The target is the chemotaxis protein CheW from Pseudomonadota.

Target sequence: MLFMQFKIDDDRYVIEAKDIIEIVPFANLKRIPKAPPYVAGLLNYRGDTVPVIDVCFLMSEKLCEFKLSSRIALVNYKDDEGKLVCLGLLIEHLTETVRFDEKDFSNSGVALKDNPYLGKVVIDNNCIVQMVNIRKIIPEEAREILFNGSYSG

Starting minibinder sequence: GEVTVRQIDSNQVVAEYDGVEYDLSAFLLEDDNGLAFRVYLQDLTTGEYWRVNADDEAQELAARIADDPYGEDADADYAELFLLALADVRSR

Structure prediction before any mutation:
């Protein structure tokens, strides 16, 4: 399976490349008043409004730095009703593509209850690499703010 | 005119051409035909950006850069890829 890798504080993570619609350069985002701090804002993507999650903040409570190497990965987000909507993931240093066999992944520990977006793990060169589950990346509280019309409609 | 490049990351440069700065980046991803590079160009003055139609020549350049992104030929290869990207965008 093909994955896009990123790092947060030297910890390695991957997302499935099949879920990536587009990779767009860093852009100024419109802030959403009263949104949780991991909500980076709204992106105008070809006339459509796309909510963006700061993955660096979500996972480490440190904002993504505002620099040329930062990227927004546009992904297919599937809500609980099965509706596909576009979601932006703001990530630093999204550069490396890696391939892992599904058989090499194993279940991780119980810490998953506090961070449900963390999935299975694989060992690569004696390092743990962890999958991020896009379907669980948005905490429930943010879904009401970001997709209220989309989830309601 | 002349193209000057400044490398930002292994897969990304800023290219200056005719007084305008551009961001050029390439990502190896999977499409219907297997692994291929997706090449992106952005005008840093206006913020407008494009996914480049990366033909065989552009794919070969992107692959060569990815094999040795900090090598002796990297700046020249990026400059050539930039010119292909700019020509594609201007032909639309």
């Amino acid at each position: 399976m093909l994955f896009m890798q990123f790092k947060i504080d030297d910890d390695r993570y991957v997302i499935e490349a099949k879920d990536i619609i587009e990779i767009v350069p860093f852009a100024n985002l419109k802030r959403i008043p009263k949104a949780p701090p991991y909500v980076a804002g709204l992106l105008n993507y070809r006339g459509d409004t796309v909510p963006v999650i700061d993955v660096c903040f979500l996972m480490s409570e440190k904002l993504c730095e505002f620099k040329l190497s930062s990227r927004i990965a546009l992904v297919n987000y599937k809500d609980d009703e099965g509706k596909l909507v576009c979601l932006g993931l703001l990530i630093e240093h999204l550069t490396e593509t890696v391939r892992f066999d599904e058989k090499d992944f194993s279940n991780s520990g119980v810490a998953l209850k506090d961070n449900p977006y963390l999935g299975k793990v694989v060992i690569d060169n004696n390092c743990i690499v962890q999958m991020v589950n896009i379907r669980k990346i948005i905490p429930e509280e943010a879904r009401e703010i970001l997709f209220n019309g989309s989830y309601s409609g | 005119g002349e193209v000057t490049v400044r490398q930002i990351d292994s897969n990304q440069v800023v290219a200056e051409y005719d007084g305008v700065e551009y961001d050029l980046s390439a990502f190896l991803l999977e499409d219907d035909n297997g692994l291929a590079f997706r090449v992106y160009l952005q005008d840093l003055t206006t913020g407008e950006y494009w996914r480049v139609n990366a033909d065989d020549e552009a794919q070969e350049l992107a692959a060569r850069i990815a094999d040795d992104p900090y090598g002796e030929d990297a700046d020249a290869d990026y400059a050539e890829l930039f010119l292909l990207a700019l020509a594609d965008v201007r032909s639309r």

Every structure and every effect on binding described here is computed, not measured.

## Trial 1: Y40T

The binder's Tyr40 hydrogen-bonds to target Glu22 and lies against Glu22 and Ile23. Is complex formation predicted to be favoured or disfavoured by Y40T?

Neither; it is about the same. Threonine only grazes target Ile23 and Pro25, and contacts shift elsewhere, with binder Phe27 leaving target Arg71 and gaining Met4 and Leu94. The tyrosine's contacts seem dispensable, or are offset by these adjustments. The starting design remains the baseline.

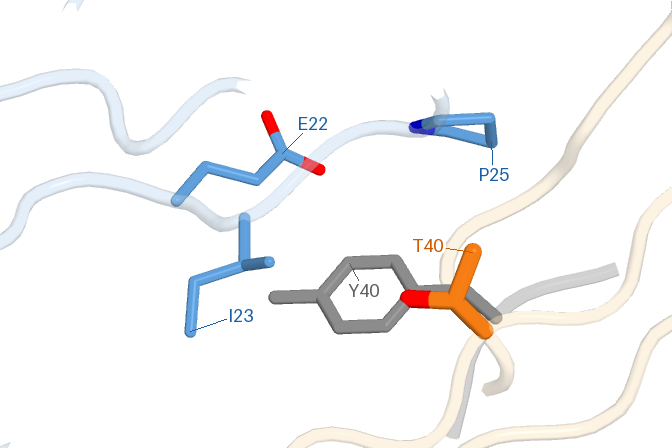
Y40T, with the old side chain in gray, the new one in orange, and target Glu22, Ile23 and Pro25 in blue. In every panel, a dashed line is a polar contact in that particular model; the description keeps to bonds found in a majority of the models.

## Trial 2: Y49F

The binder's Tyr49 rests on target Val24 and Pro25. What does Y49F do to binding?

It strengthens predicted binding. Phenylalanine keeps the same partners, while binder Phe27 trades target Arg71 for Met4. Valine and proline offer a nonpolar surface, which plausibly suits a ring without a hydroxyl group. Y49F joins the baseline.

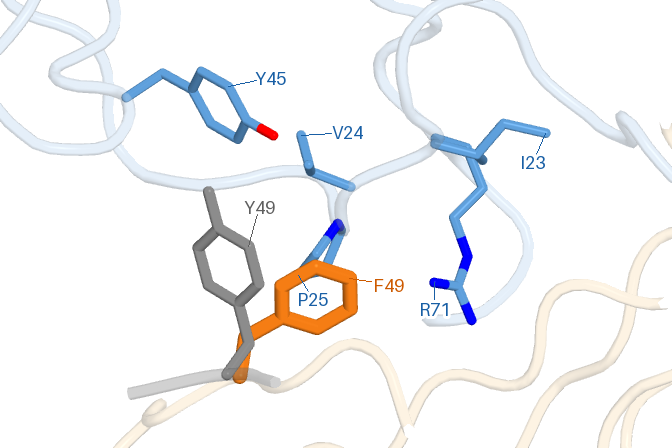
Y49F beside target Ile23, Val24 and Pro25.

## Trial 3: L29G+R38L

The binder's Leu29 sits against target Met4 and Ile20. Binder Arg38 hydrogen-bonds to the backbone of target Ile21 and forms a salt bridge with Glu22. Is L29G+R38L likely to strengthen binding?

No, it is predicted to weaken it greatly, and the baseline stays. The binder cannot be placed reliably on the target, so there are no new contacts to read. Glycine removes a hydrophobic side chain and may loosen the strand, while leucine lacks arginine's charge and side-chain hydrogen bonding. Either replacement, or both, could be responsible.

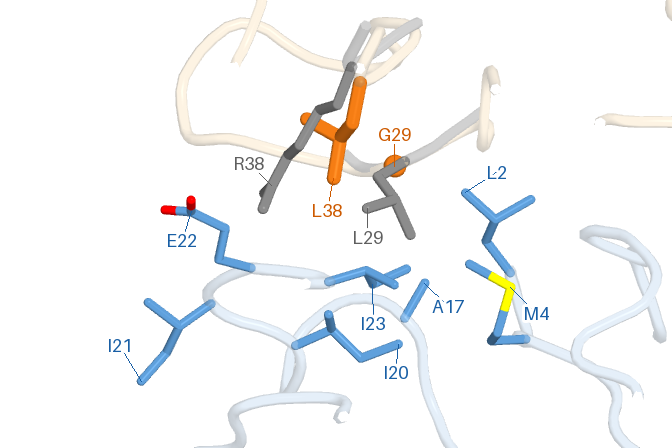
L29G+R38L with target Met4, Ile20, Ile21 and Glu22.

## Trial 4: L29F

The binder's Leu29 occupies a hydrophobic patch formed by target Met4 and Ile20. Is complex formation favoured or disfavoured by L29F?

Disfavoured, in the prediction. Phenylalanine keeps those partners and also reaches target Ile23, but binder Leu35 loses target Leu2, and binder Tyr40 loses its hydrogen bond to the Ile23 backbone. The larger ring may fit only at its neighbours' expense. The baseline keeps Leu29.

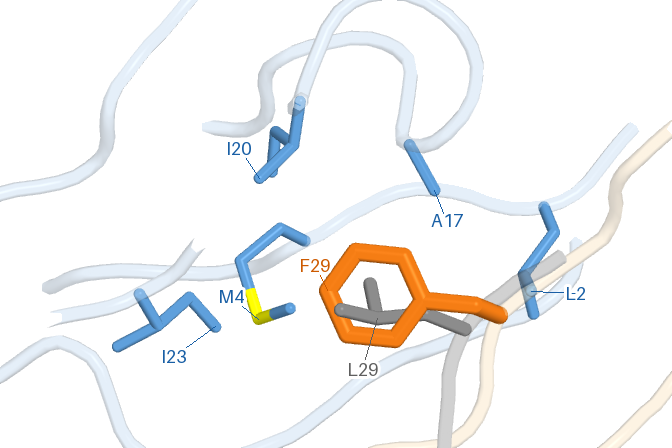
L29F among target Leu2, Met4, Ile20 and Ile23.

## Trial 5: R64Q

Arg64 lies in the binder's first helix and makes no lasting contact with the target. What does R64Q do to binding?

Nothing notable; predicted binding holds steady. Glutamine does not engage the target either, so the charge at this position probably matters little to the interface. The replacement is not carried forward.

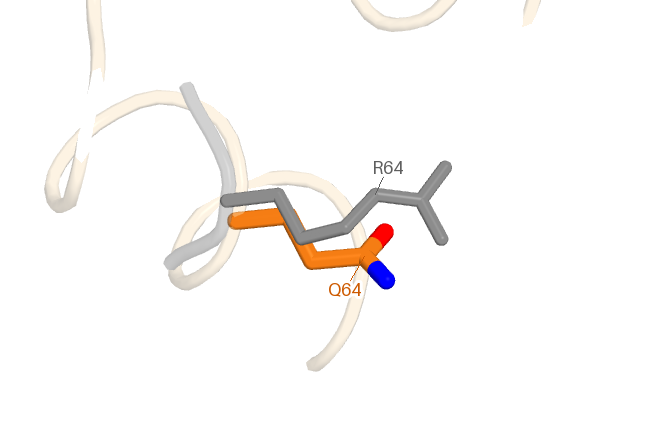
R64Q, with no target residue near enough to be drawn.

## Trial 6: E30N+R38E

The binder's Glu30 just brushes target Leu2, while binder Arg38 engages the target's Ile21 backbone and Glu22 side chain. Is E30N+R38E likely to strengthen binding?

No, computed binding is far weaker. Neither new residue holds a contact with the target. Binder Tyr40 also loses its hydrogen bond to Glu22, and binder Arg51 comes close to the like charge of target Arg46. Putting an acid where arginine paired with Glu22 is a likely cause, although its effect cannot be separated from that of E30N. The baseline is unchanged.

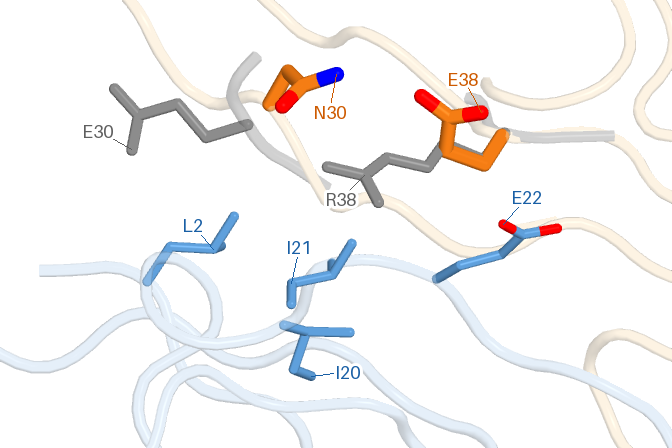
E30N+R38E near target Leu2, Ile20, Ile21 and Glu22.

## Trial 7: Q12T

Gln12, on the binder's second strand, hydrogen-bonds to the backbone of Leu68 in a target loop. Does Q12T favour or disfavour complex formation?

It is predicted to disfavour it. Threonine bonds to target Arg71 instead, and binder Ser25 loses its own hydrogen bond to that arginine. Binder Asn11 and Leu29 also part from target Thr95 and Met4, respectively. Threonine is probably too short to reach the loop backbone, and its new bond may displace an existing one. Gln12 stays.

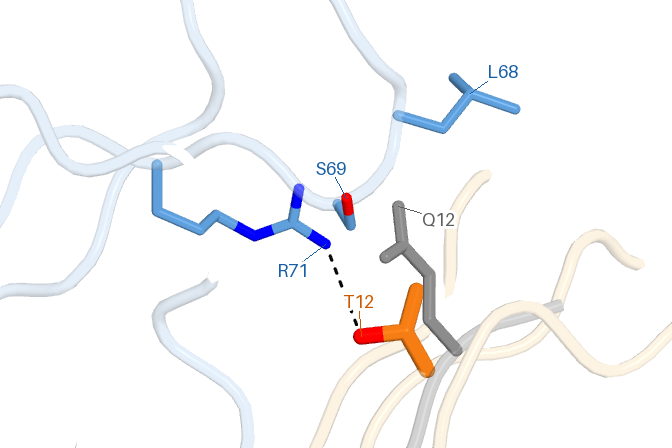
Q12T beside target Leu68, Ser69 and Arg71.

## Trial 8: F27V+R38I

The binder's Phe27 nestles among target Met4, Ile23 and Leu94, and binder Arg38 makes polar links to target Ile21 and Glu22. What does F27V+R38I do to binding?

It sharply weakens modelled binding. The binder settles in a different position, where Val27 retains only target Ile23 and Ile38 finds no stable partner. Both new side chains suit a strand, but valine covers less surface than the ring, and isoleucine cannot form a salt bridge. Both losses may contribute, and neither replacement is kept.

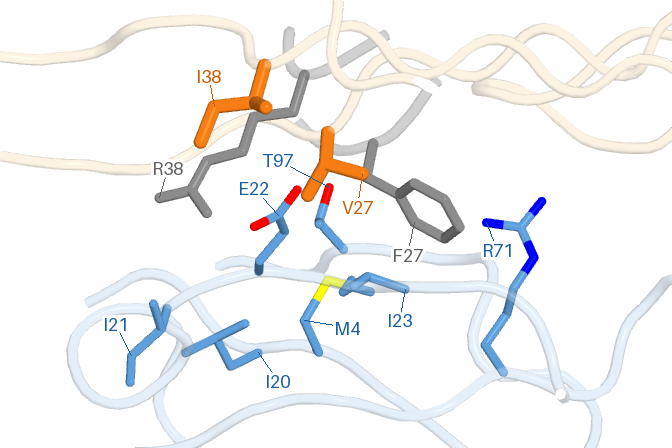
F27V+R38I with target Met4, Ile21, Glu22 and Ile23.

## Trial 9: D23L+R38K

The binder's Asp23 pairs with target Arg71, while binder Arg38 pairs with target Glu22 and bonds to the Ile21 backbone. Is D23L+R38K likely to strengthen binding?

No, binding is expected to be much weaker. Leu23 only skims target Leu68 and Arg71, and binder Ser25 loses its hydrogen bond to Arg71. Lys38 keeps the bond to Ile21 but not the salt bridge, so preserving a charge need not preserve its pairing. The lost salt bridges probably explain the drop, in unknown shares. The baseline stands.

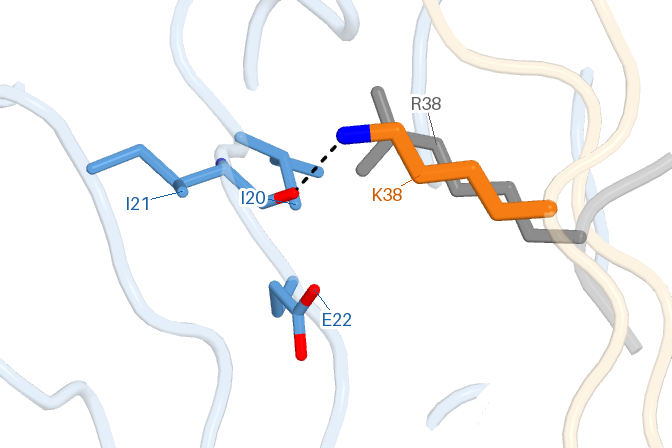
R38K next to target Ile20, Ile21 and Glu22.

## Trial 10: Y40R

In the baseline, binder Tyr40 lies across target Glu22 and Ile23, hydrogen-bonding to the first and to the backbone of the second. Is complex formation favoured or disfavoured by Y40R?

Strongly disfavoured, according to the prediction. No dependable arrangement of the complex emerges, so contacts cannot explain the result. Since threonine is tolerated here in the starting design, losing the ring is unlikely to be the whole cause. A long, positive side chain may fit poorly where binder Arg38 and Arg51 already converge on Glu22. Tyr40 is retained.

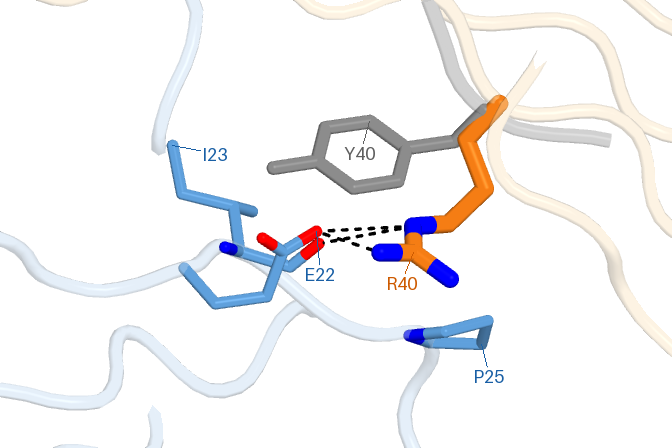
Y40R with target Glu22, Ile23 and Pro25.

## Trial 11: F49R

The binder's Phe49 covers target Val24 and Pro25. What does F49R do to binding?

It greatly weakens predicted binding. Arginine still lies against both residues and adds a hydrogen bond to the backbone of target Ile23, while binder Tyr40 loses its bond to that backbone. This exchange alone hardly explains so large a drop. Placing a charge on a nonpolar patch may be the cost, which would fit the advantage of phenylalanine over tyrosine. The baseline keeps Phe49.

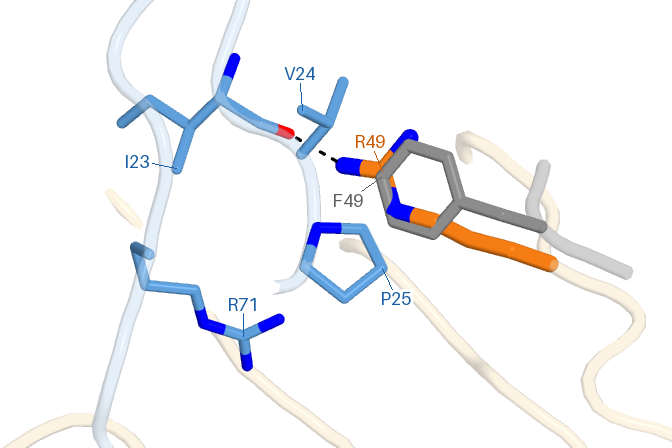
F49R against target Ile23, Val24 and Pro25.

## Trial 12: D9A+F27V

The binder's Asp9 touches target Thr95, and binder Phe27 spans target Met4, Ile23 and Leu94. Is D9A+F27V likely to strengthen binding?

No, the prediction is for far weaker binding. Ala9 still meets Thr95, but Val27 makes only glancing contact with target Met4, Ile23 and Thr97, and binder Leu29 loses Met4. An underfilled hydrophobic patch is a plausible reason, though removing the acid at position 9 may also count. Both replacements are dropped.

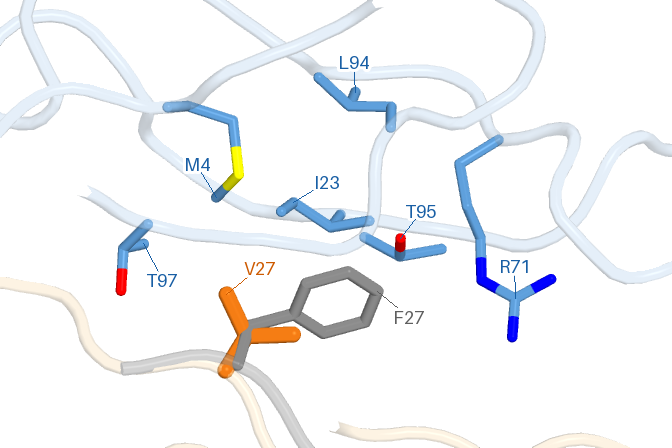
F27V among target Met4, Ile23, Leu94 and Thr97.

## Trial 13: L35P+D67A

Leu35, on the binder's fourth strand, leans on target Leu2, whereas Asp67, in the binder's first helix, has no persistent target contact. Is complex formation favoured or disfavoured by L35P+D67A?

Favoured, as computed. Pro35 lightly touches target Arg99, Ala67 stays off the interface, and binder Leu28 now rests on Leu2. Proline often disrupts strands, but here it may restrain the backbone in a useful shape. Alanine could also help by stabilising the helix. The contacts do not settle which matters, and both replacements enter the baseline.

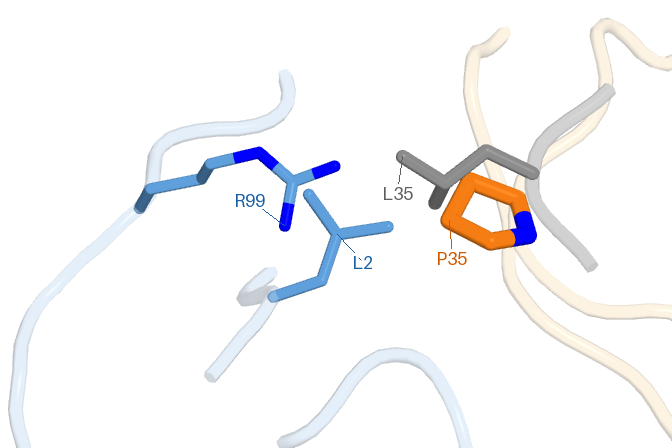
L35P near target Leu2 and Arg99.

## Trial 14: Q12Y+R38E

The binder's Gln12 bonds to the backbone of target Leu68, and binder Arg38 holds target Ile21 and Glu22. What does Q12Y+R38E do to binding?

It weakens predicted binding severely. Tyr12 lies against target Ser69 and Arg71 without making the backbone bond, and Glu38 has no lasting partner. As with E30N+R38E, binder Tyr40 loses its hydrogen bond to Glu22. The repetition suggests repulsion between the acids, although the loss of Gln12 may add to the damage. The baseline is unchanged.

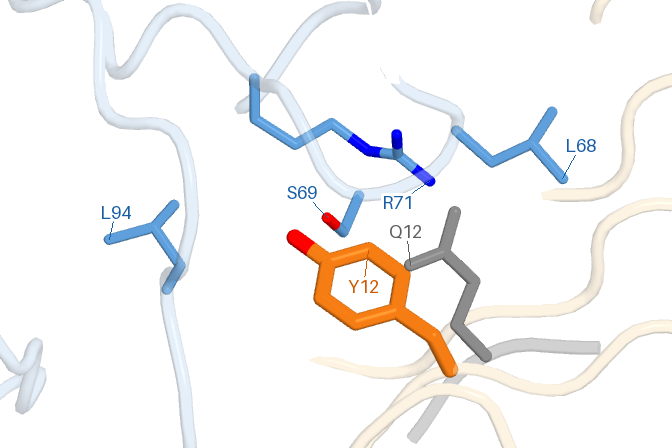
Q12Y beside target Leu68, Ser69, Arg71 and Leu94.

## Trial 15: D9E

In the baseline, Asp9 on the binder's first strand contacts only target Thr95. Is D9E likely to strengthen binding?

Yes, the prediction says so. Glutamate keeps Thr95, reaches target Ser69 and hydrogen-bonds to target His93, a bond that aspartate makes in the starting design. The extra methylene probably lets the same charge reach these polar loop residues more comfortably. D9E is carried into the baseline.

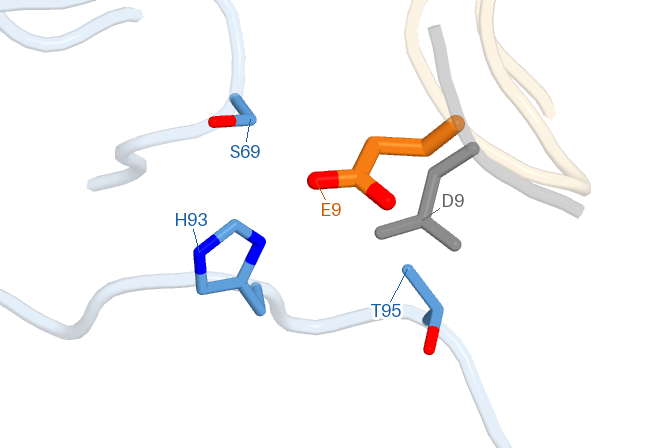
D9E with target Ser69, His93 and Thr95.

## Trial 16: E2T+D23E

The binder's Glu2 sits in a loop with no regular target partner, while binder Asp23 forms a salt bridge with target Arg71. Does E2T+D23E favour or disfavour complex formation?

It is expected to disfavour it. Thr2 remains off the interface and Glu23 keeps the salt bridge. Binder Glu30 gains target Lys18, but binder Phe27 loses target Leu94. The longer acid may disturb the packing around Arg71, though the contacts give no firm explanation and E2T could play a part. Neither replacement is kept.

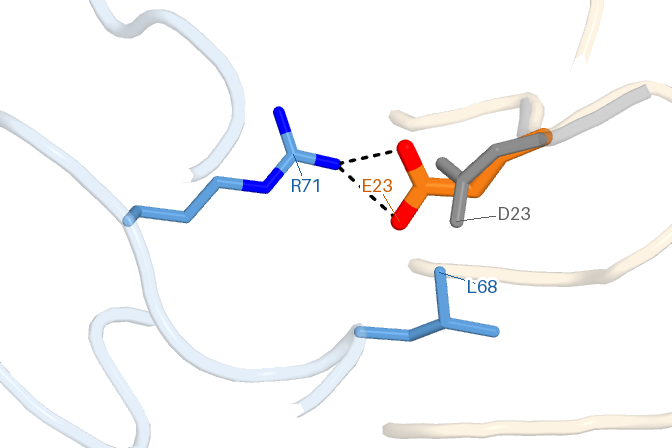
D23E next to target Leu68 and Arg71.

## Trial 17: F27V+F49N

The binder's Phe27 now contacts target Met4, Ile23, Arg71 and Leu94, and binder Phe49 covers target Val24 and Pro25. What does F27V+F49N do to binding?

It weakens modelled binding. Val27 merely grazes target Arg71, Leu94 and Thr97, and Asn49 keeps only Pro25. Binder Asn11 and Gln12 pick up Arg71, while binder Asp23 loses its salt bridge to it. The new contacts apparently do not make up for the missing aromatic surface, though the cost cannot be assigned to either ring. The baseline stays.

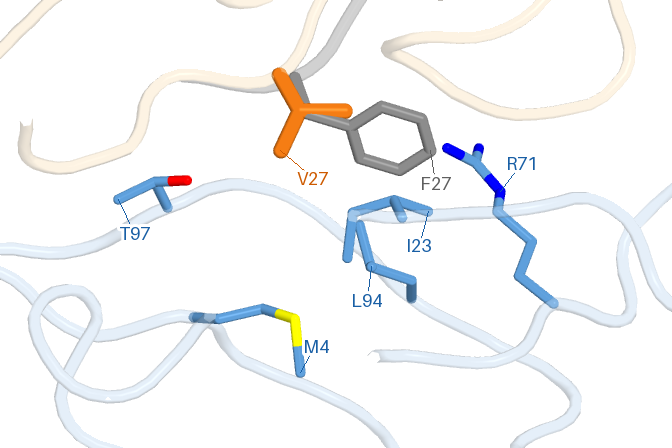
F27V with target Met4, Ile23, Arg71, Leu94 and Thr97.

## What CheW wants from a binder

The best design carries D9E+L35P+Y49F+D67A and is predicted to bind far better than the starting design, through a confidently modelled interface.

Final sequence: GEVTVRQIESNQVVAEYDGVEYDLSAFLLEDDNGPAFRVYLQDLTTGEFWRVNADDEAQELAARIAADPYGEDADADYAELFLLALADVRSR

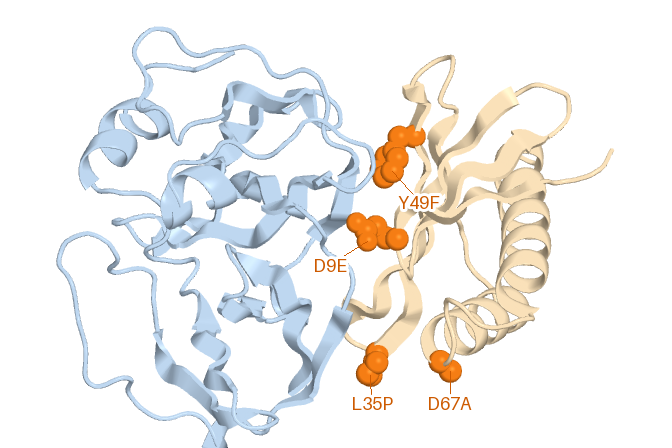
The whole final complex, with the target in pale blue, the binder in pale orange and the side chains that differ from the start as orange spheres.

The predictions favour a binder sheet with well-fitted hydrophobic side chains. Binder Phe27 covers target Met4, Ile23 and Leu94, and every design with valine there fares worse, though always alongside another replacement. At binder position 29, facing target Ile20 and Ile23, leucine is preferred to the bulkier phenylalanine. Position 49, over target Val24 and Pro25, does best with a nonpolar ring and poorly with arginine.

Around target Glu22, the favoured arrangement has binder Arg38, Tyr40 and Arg51. Every design that replaces Arg38 is predicted to bind far more weakly, although none changes it alone. Position 40 tolerates threonine, but arginine there is best avoided.

On the polar flank, reach appears to matter. The predictions favour binder Glu9 for target Ser69 and His93, binder Gln12 for the backbone of target Leu68, and binder Asp23, supported by Ser25, for target Arg71. Binder Pro35 and Ala67 are favoured as a pair. Overall, the predictions argue against stripping hydrophobic cover, facing Glu22 with an acid, or gaining a hydrogen bond at a neighbour's expense.